Side-chain substitutions in a minibinder against a discoidin domain-containing protein

The starting design was a helical minibinder of 84 residues, modelled against a discoidin domain-containing protein from Actinomycetes, or possibly one domain of it. All structures and outcomes here were computed, and none was measured by experiment.

Target sequence: MGLRNVLGDAALPSAARAAGTYTSGPVANAGLAADVWLMVHVTAVSGTPTLNCSLEESADGSSWSAVPGSSTSQLTAAGNAVAAAAVTKNYVRVTATVAGTTPSVTFRASLLIVPE

Starting design: LSERSARFMKFMLGLIRTVDRHPGSFEEVVEEARRRLRRLARELGISEKRFRELVRFFRENPELRREFAKGLENELEEHARALA

Backbone model:
Amino acid sequence: MGLRNVLGDAALPSAARAAGTYTSGPVANAGLAADVWLMVHVTAVSGTPTLNCSLEESADGSSWSAVPGSSTSQLTAAGNAVAAAAVTKNYVRVTATVAGTTPSVTFRASLLIVPE
Amino acid sequence: LSERSARFMKFMLGLIRTVDRHPGSFEEVVEEARRRLRRLARELGISEKRFRELVRFFRENPELRREFAKGLENELEEHARALA
């Protein structure tokens, strides 16, 4: 596979997650300009949850900032969402926030890095 | 959603739909996808190598292909609505 950071190993593997904010480990982007695709798949929910996912980027793997335009549409039930955004810093990661009343969301989040 | 990102989403959805709808060998699917998407791929600067890698990826990953398509359709619908 010539694409980097293949979707086969999800950045956040499928798991049921309660209220909180979850981040993937850093994925190297090597400072090259790339479009990074975030794909989120919810297979189950309980309670009245919201799930919001986006990308963060970092030069050093430690200090993270939001990637503009990288937010998926909010998910409140089983379903799919996608975002794509330009990333130029050395690292990218997924950040996912589960909220709501006694929420649980079973989801995975995957990245596909497409260098320019 | 930037215009470039929207064009990439349209390209990806078109690619996925070609893989879904047109059975055949890898080379036959690549040729059909090229016929459908050549202009957009050129505008986006997608090399022939990258194009073939994406076709192979989605052929090898049908569950992800389906999930991507559903997400892309949702995001493009929302993008079109925001421009209205």
């Amino acid at each position: 596979m010539g694409l980097r950071n293949v979707l086969g190993d999800a950045a956040l593997p499928s798991a049921a997650r309660a209220a909180g904010t979850y981040t993937s480990g850093p994925v190297a982007n090597a400072g090259l300009a790339a479009d990074v695709w975030l794909m989120v798949h919810v297979t189950a929910v309980s309670g009245t949850p919201t799930l919001n996912c986006s990308l963060e980027e970092s030069a050093d793997g430690s200090s993270w900032s939001a990637v503009p335009g990288s937010s998926t549409s909010q998910l409140t039930a089983a379903g799919n969402a996608v975002a794509a955004a330009a990333v130029t810093k050395n690292y990218v990661r997924v950040t996912a926030t589960v909220a709501g009343t006694t929420p649980s969301v079973t989801f995975r989040a995957s990245l596909l890095i497409v260098p320019e | 959603l930037s215009e470039r990102s929207a064009r990439f989403m349209k390209f990806m959805l078109g690619l996925i739909r070609t893989v879904d709808r047109h059975p055949g060998s890898f080379e036959e699917v690549v040729e059909e996808a090229r016929r459908r998407l050549r202009r957009l791929a050129r505008e986006l600067g997608i090399s022939e190598k990258r194009f073939r890698e994406l076709v192979r990826f989605f052929r090898e990953n049908p569950e992800l292909r389906r999930e991507f398509a559903k997400g892309l359709e949702n995001e493009l619908e929302e993008h079109a609505r925001a421009l209205a």

The binder's fourth helix lay across the target's strands, placing Phe68 against target Trp37, Met39 and Val82, and Glu67 beside target His41 and Arg108. Its first helix met target Asp35 and Trp37, while its third touched the target's loop residues Leu3 and Leu7. This design served as the initial lead.

1. E67R+E75M replaced two binder glutamates. Glu67 had hydrogen-bonded to target His41 and formed a salt bridge with Arg108, while Glu75 had hydrogen-bonded to target Ser73 and rested on Val82. According to the structural model, the pair greatly decreased binding. No reliable pose emerged. Arginine may have repelled target Arg108, but either substitution could have contributed.

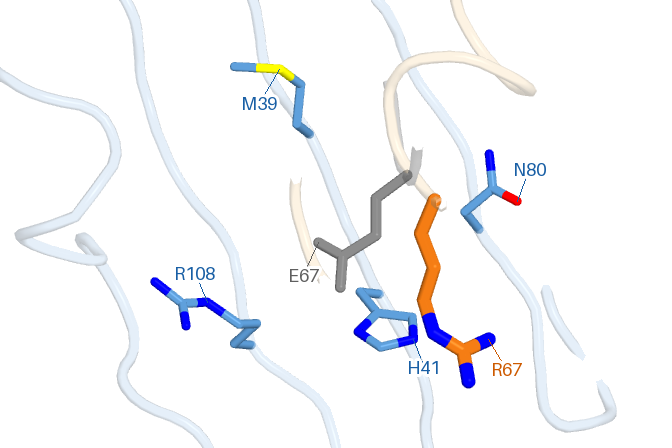
E67R near target Met39, His41, Asn80 and Arg108, with the old side chain gray, the new one orange and target residues blue. Each close-up shows one of several predicted models, with close polar atoms joined by dashes; the text counts only contacts that most of the models share.

2. G71I put a branched side chain where binder Gly71 had only grazed target Asn80, Ala81 and Val82. The variant was expected to bind far less tightly than the current lead. Its placement was uncertain, and the helix probably ran too close to the target to admit isoleucine.

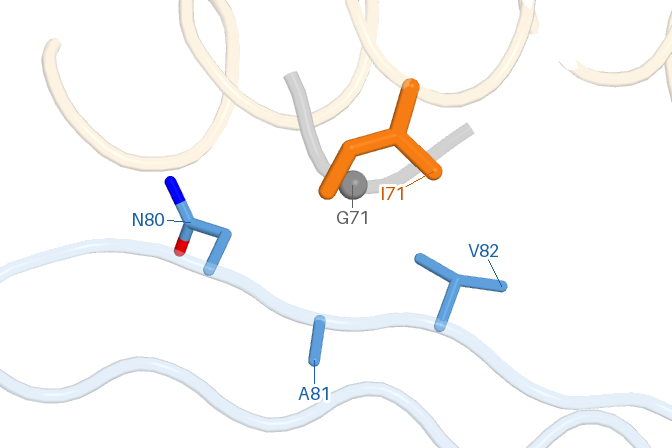
G71I beside target Asn80, Ala81 and Val82.

3. F68K removed the binder ring that lay against target Trp37, Met39 and Val82. With lysine present, the binder's hold was predicted to loosen sharply. The model found no dependable arrangement, plausibly because burying a charge on this hydrophobic patch was costly.

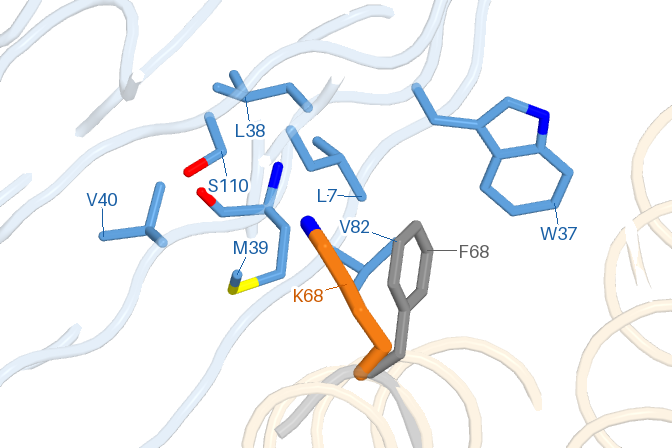
F68K, overlaid on the lead's pose, near target Trp37, Met39 and Val82.

4. K70E reversed the charge of binder Lys70, which had leaned on target Asn80. In the model, binding was essentially unaffected, and the substitution was not kept. Glu70 retained that contact and added a hydrogen bond to Asn80, while binder Arg50 lost its packing against target Leu3. Charge seemed to matter little at position 70.

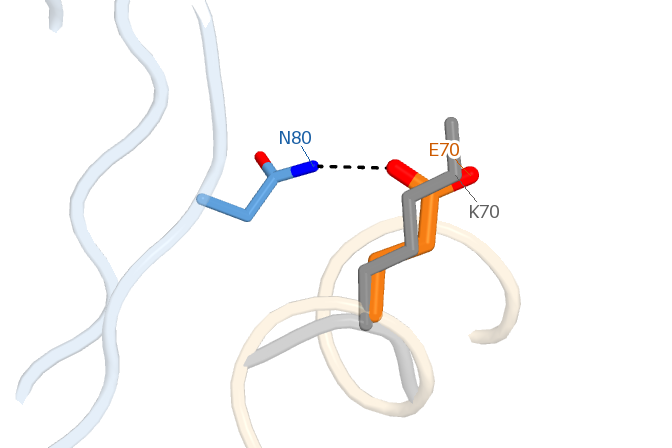
K70E beside target Asn80.

5. E53R+F68V changed binder Glu53, which had brushed target Met1, Gly2 and Leu3, and Phe68 on the hydrophobic patch. The variant was predicted to bind much less tightly than the current lead. It could not be placed with confidence. Valine may have been too small to cover the patch, though its effect was not isolated.

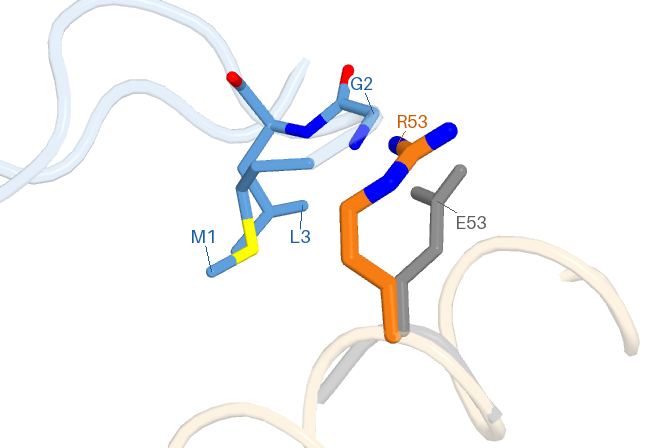
E53R, overlaid on the lead's pose, near target Met1, Gly2 and Leu3.

6. R4L+F68M replaced binder Arg4, salt-bridged to target Asp35, and the Phe68 ring beside target Trp37. With both present, the modelled hold loosened greatly. No trustworthy pose remained. Losing the charge pair, the flat aromatic surface or both could account for this.

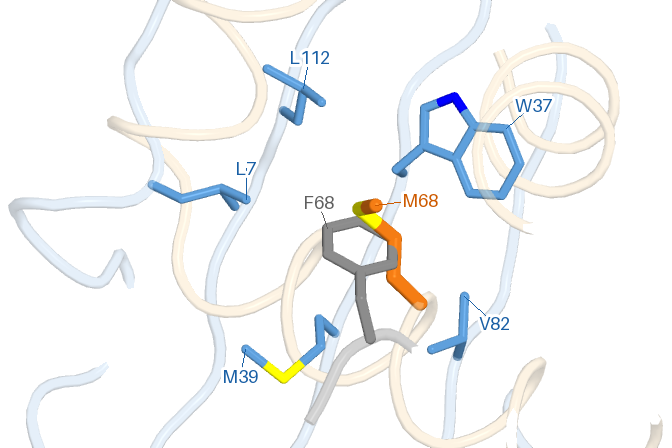
F68M, overlaid on the lead's pose, near target Trp37, Met39 and Val82.

7. E53F+E75I made two binder positions hydrophobic, Glu53 by the target's first residues and Glu75 at target Ser73 and Val82. According to the model, binding decreased steeply. The new contacts were unresolved. Isoleucine could not supply glutamate's hydrogen bonds, but the change at position 53 might have mattered as much.

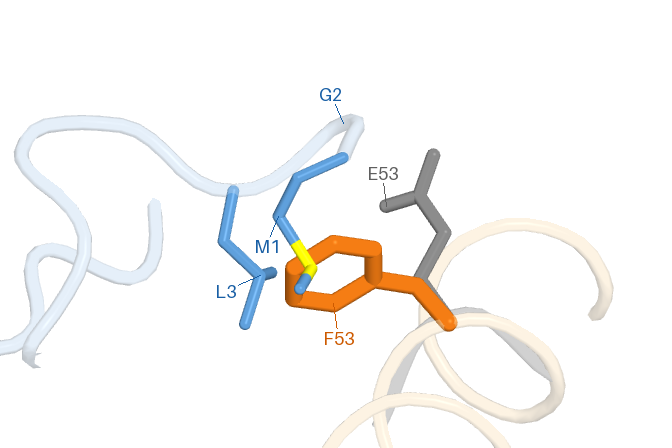
E53F, overlaid on the lead's pose, near target Met1, Gly2 and Leu3.

8. E67I removed the binder carboxylate that had engaged target His41 and Arg108. The variant was expected to bind less tightly than the current lead. It had no reliable pose. Since this substitution came alone, it suggested that the glutamate's polar contacts were useful in their own right.

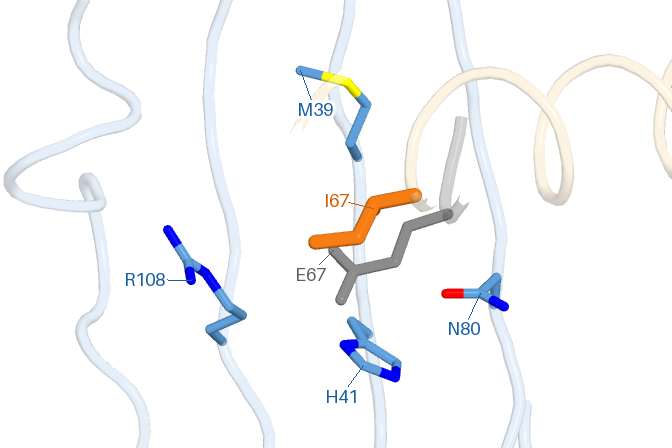
E67I near target Met39, His41, Asn80 and Arg108.

9. E53K reversed the charge of binder Glu53, which had made only glancing contact with target Met1, Gly2 and Leu3. With lysine there, the hold was predicted to loosen severely. The binder could not be positioned confidently, and such light contacts did not explain the loss. The result did caution against blaming variants 5 and 7 solely on their other substitutions.

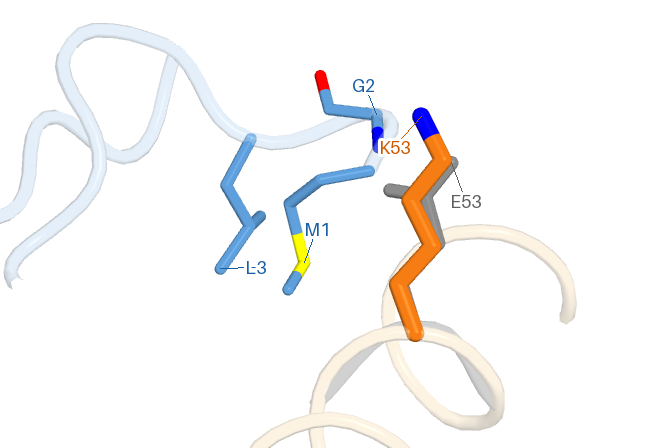
E53K, overlaid on the lead's pose, near target Met1, Gly2 and Leu3.

10. E31R reversed a charge on the binder's second helix, where Glu31 had no consistent contact with the target. According to the structural model, it increased binding, and the variant became the current lead. Arg31 made no steady contact either, so the interface offered no explanation. An indirect effect on the fold or overall charge was possible.

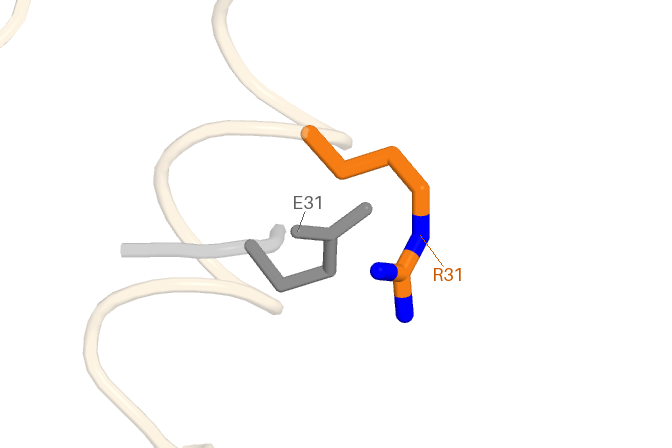
E31R, with no target residue close enough to be drawn.

11. M9Q put a polar amide in place of binder Met9, which had rested against target Trp37. The variant was predicted to bind far less tightly than the current lead. Gln9 still touched Trp37, and binder Arg50 gained a hydrogen bond to the backbone of target Met1. Glutamine was presumably a poorer partner for the indole ring than the nonpolar methionine.

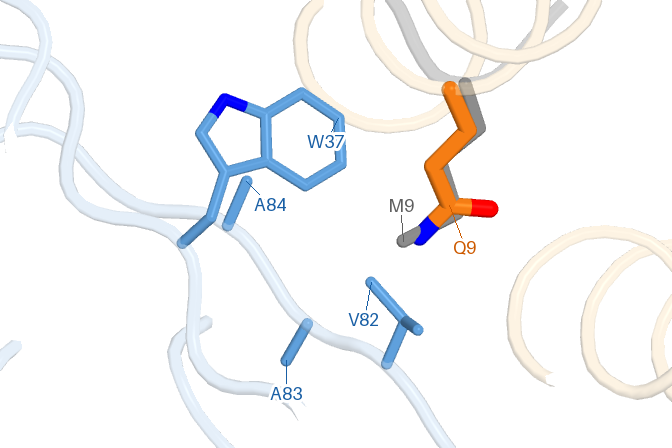
M9Q near target Trp37, Val82, Ala83 and Ala84.

12. F8K replaced binder Phe8, which had lain against target Asp35 and Trp37. With lysine present, the computed hold tightened greatly, and this variant, retaining E31R, became the current lead. Lys8 formed a salt bridge with Asp35 while staying against Trp37. Elsewhere, binder Arg50 gained a hydrogen bond to the target's Met1 backbone, and binder Leu72 left Trp37. Lysine probably suited both its neighbours, offering a charge to the acid and a hydrocarbon stem to the ring.

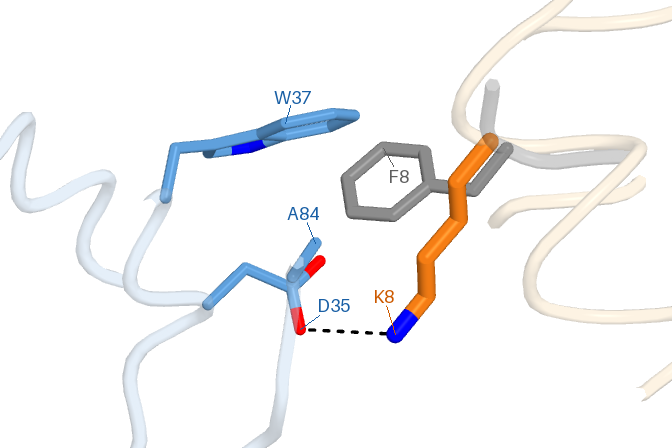
F8K near target Asp35, Trp37 and Ala84.

13. R50T shortened binder Arg50, which had hydrogen-bonded to the backbones of target Met1 and Pro115 and rested on that proline. The model left binding about the same, and the lead was unchanged. Thr50 only skimmed target Val114 and Pro115, while binder Phe57 gained contact with target Leu7. The arginine's bonds were apparently dispensable, or offset by the new packing.

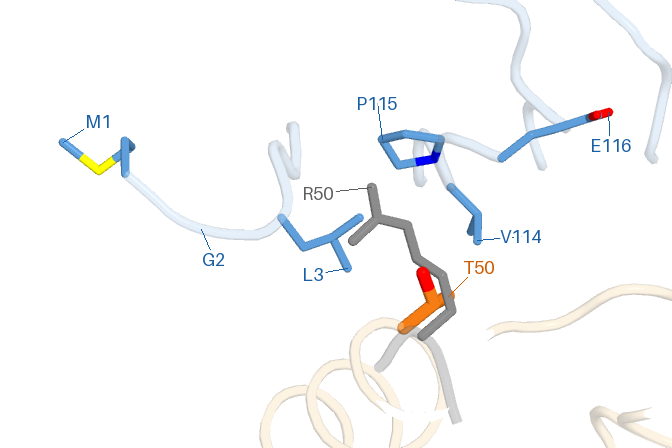
R50T near target Met1, Leu3, Val114 and Pro115.

14. G71M added a long, flexible side chain where binder Gly71 had lightly touched target Asn80, Ala81 and Val82. The variant was expected to bind much less tightly than the current lead. Met71 pressed against target Met39, Asn80 and Val82, but binder Phe68 lost target Val82, binder Lys70 lost target Asn80, and binder Arg50 lost its bond to target Met1. As with isoleucine, the bulk probably kept the helix from seating closely.

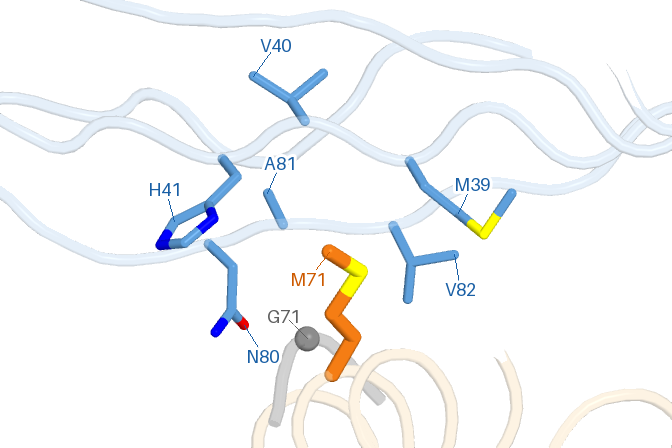
G71M near target Met39, Asn80, Ala81 and Val82.

15. F68R replaced binder Phe68, which in this lead touched target Trp37, Met39, Val82 and Leu112. With arginine present, the predicted hold loosened drastically. No dependable pose was found. As with lysine, a positive charge seemed ill suited to these nonpolar surroundings.

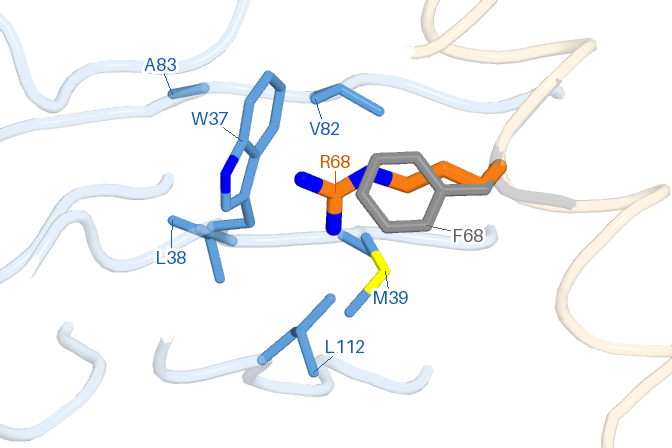
F68R, overlaid on the lead's pose, near target Trp37, Met39, Val82 and Leu112.

16. K8H exchanged the binder lysine that had paired with target Asp35 and lain along Trp37. According to the model, binding decreased greatly. The binder's placement became uncertain. Histidine, shorter and mostly uncharged at neutral pH, probably could not maintain the salt bridge.

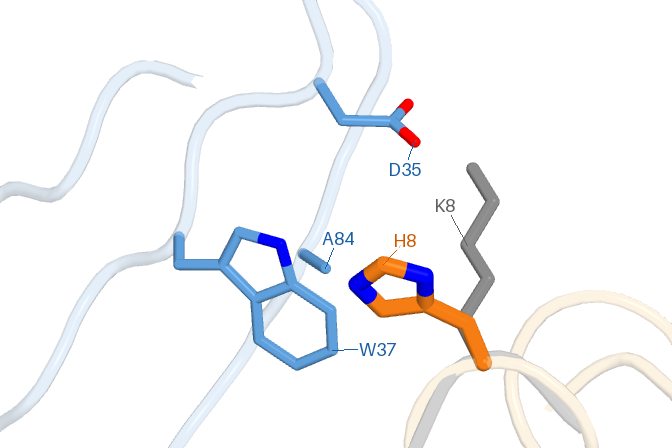
K8H, overlaid on the lead's pose, near target Asp35, Trp37 and Ala84.

17. S5T+F68Y altered binder Ser5, which had grazed target Ala84, and Phe68, which had contacted target Trp37, Met39, Val82 and Leu112. The variant was predicted to bind more tightly than the current lead, and replaced it. Thr5 still only grazed Ala84, and Tyr68 kept the ring's contacts except Leu112. Tyrosine likely preserved the aromatic fit, but the contacts did not explain the gain, and neither substitution could be credited alone.

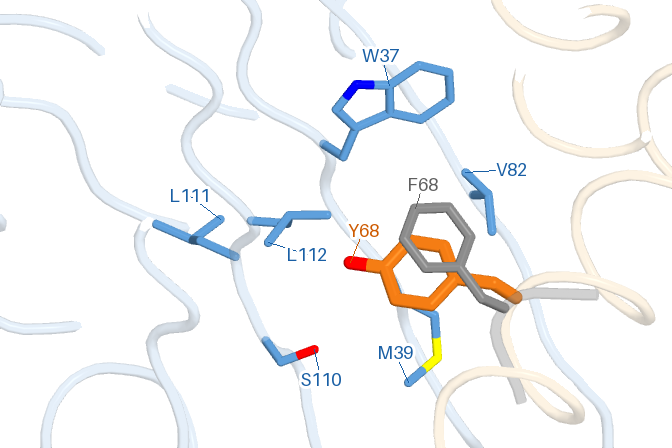
F68Y near target Trp37, Met39, Val82 and Leu112.

The best design overall was variant 17, which carried S5T+F8K+E31R+F68Y. Its interface was modelled with confidence, and its predicted binding was far better than that of the start.

Final design: LSERTARKMKFMLGLIRTVDRHPGSFEEVVREARRRLRRLARELGISEKRFRELVRFFRENPELRREYAKGLENELEEHARALA

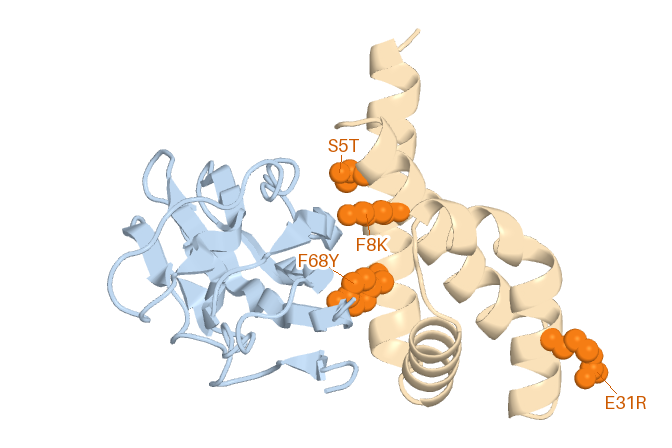
The final complex, with the target pale blue, the binder pale orange and side chains that differ from the start as orange spheres.

The predictions favored a hydrophobic centre with matched charges at its edges. At the centre, they preferred an aromatic ring at binder position 68 over target Trp37, Met39 and Val82, and methionine over glutamine at position 9. At the edges, they favored binder Lys8 against target Asp35 and binder Glu67 against target His41 and Arg108. Binder Glu53 and Arg31 were also preferred, for unclear reasons, while support for Glu75, Thr5 and tyrosine over phenylalanine came only from paired substitutions. Binder positions 50 and 70 each tolerated the one replacement tried. The changes to avoid, according to the models, were a positive charge at binder position 68, loss of the salt bridges at 8 and 67, and a bulky side chain in place of Gly71.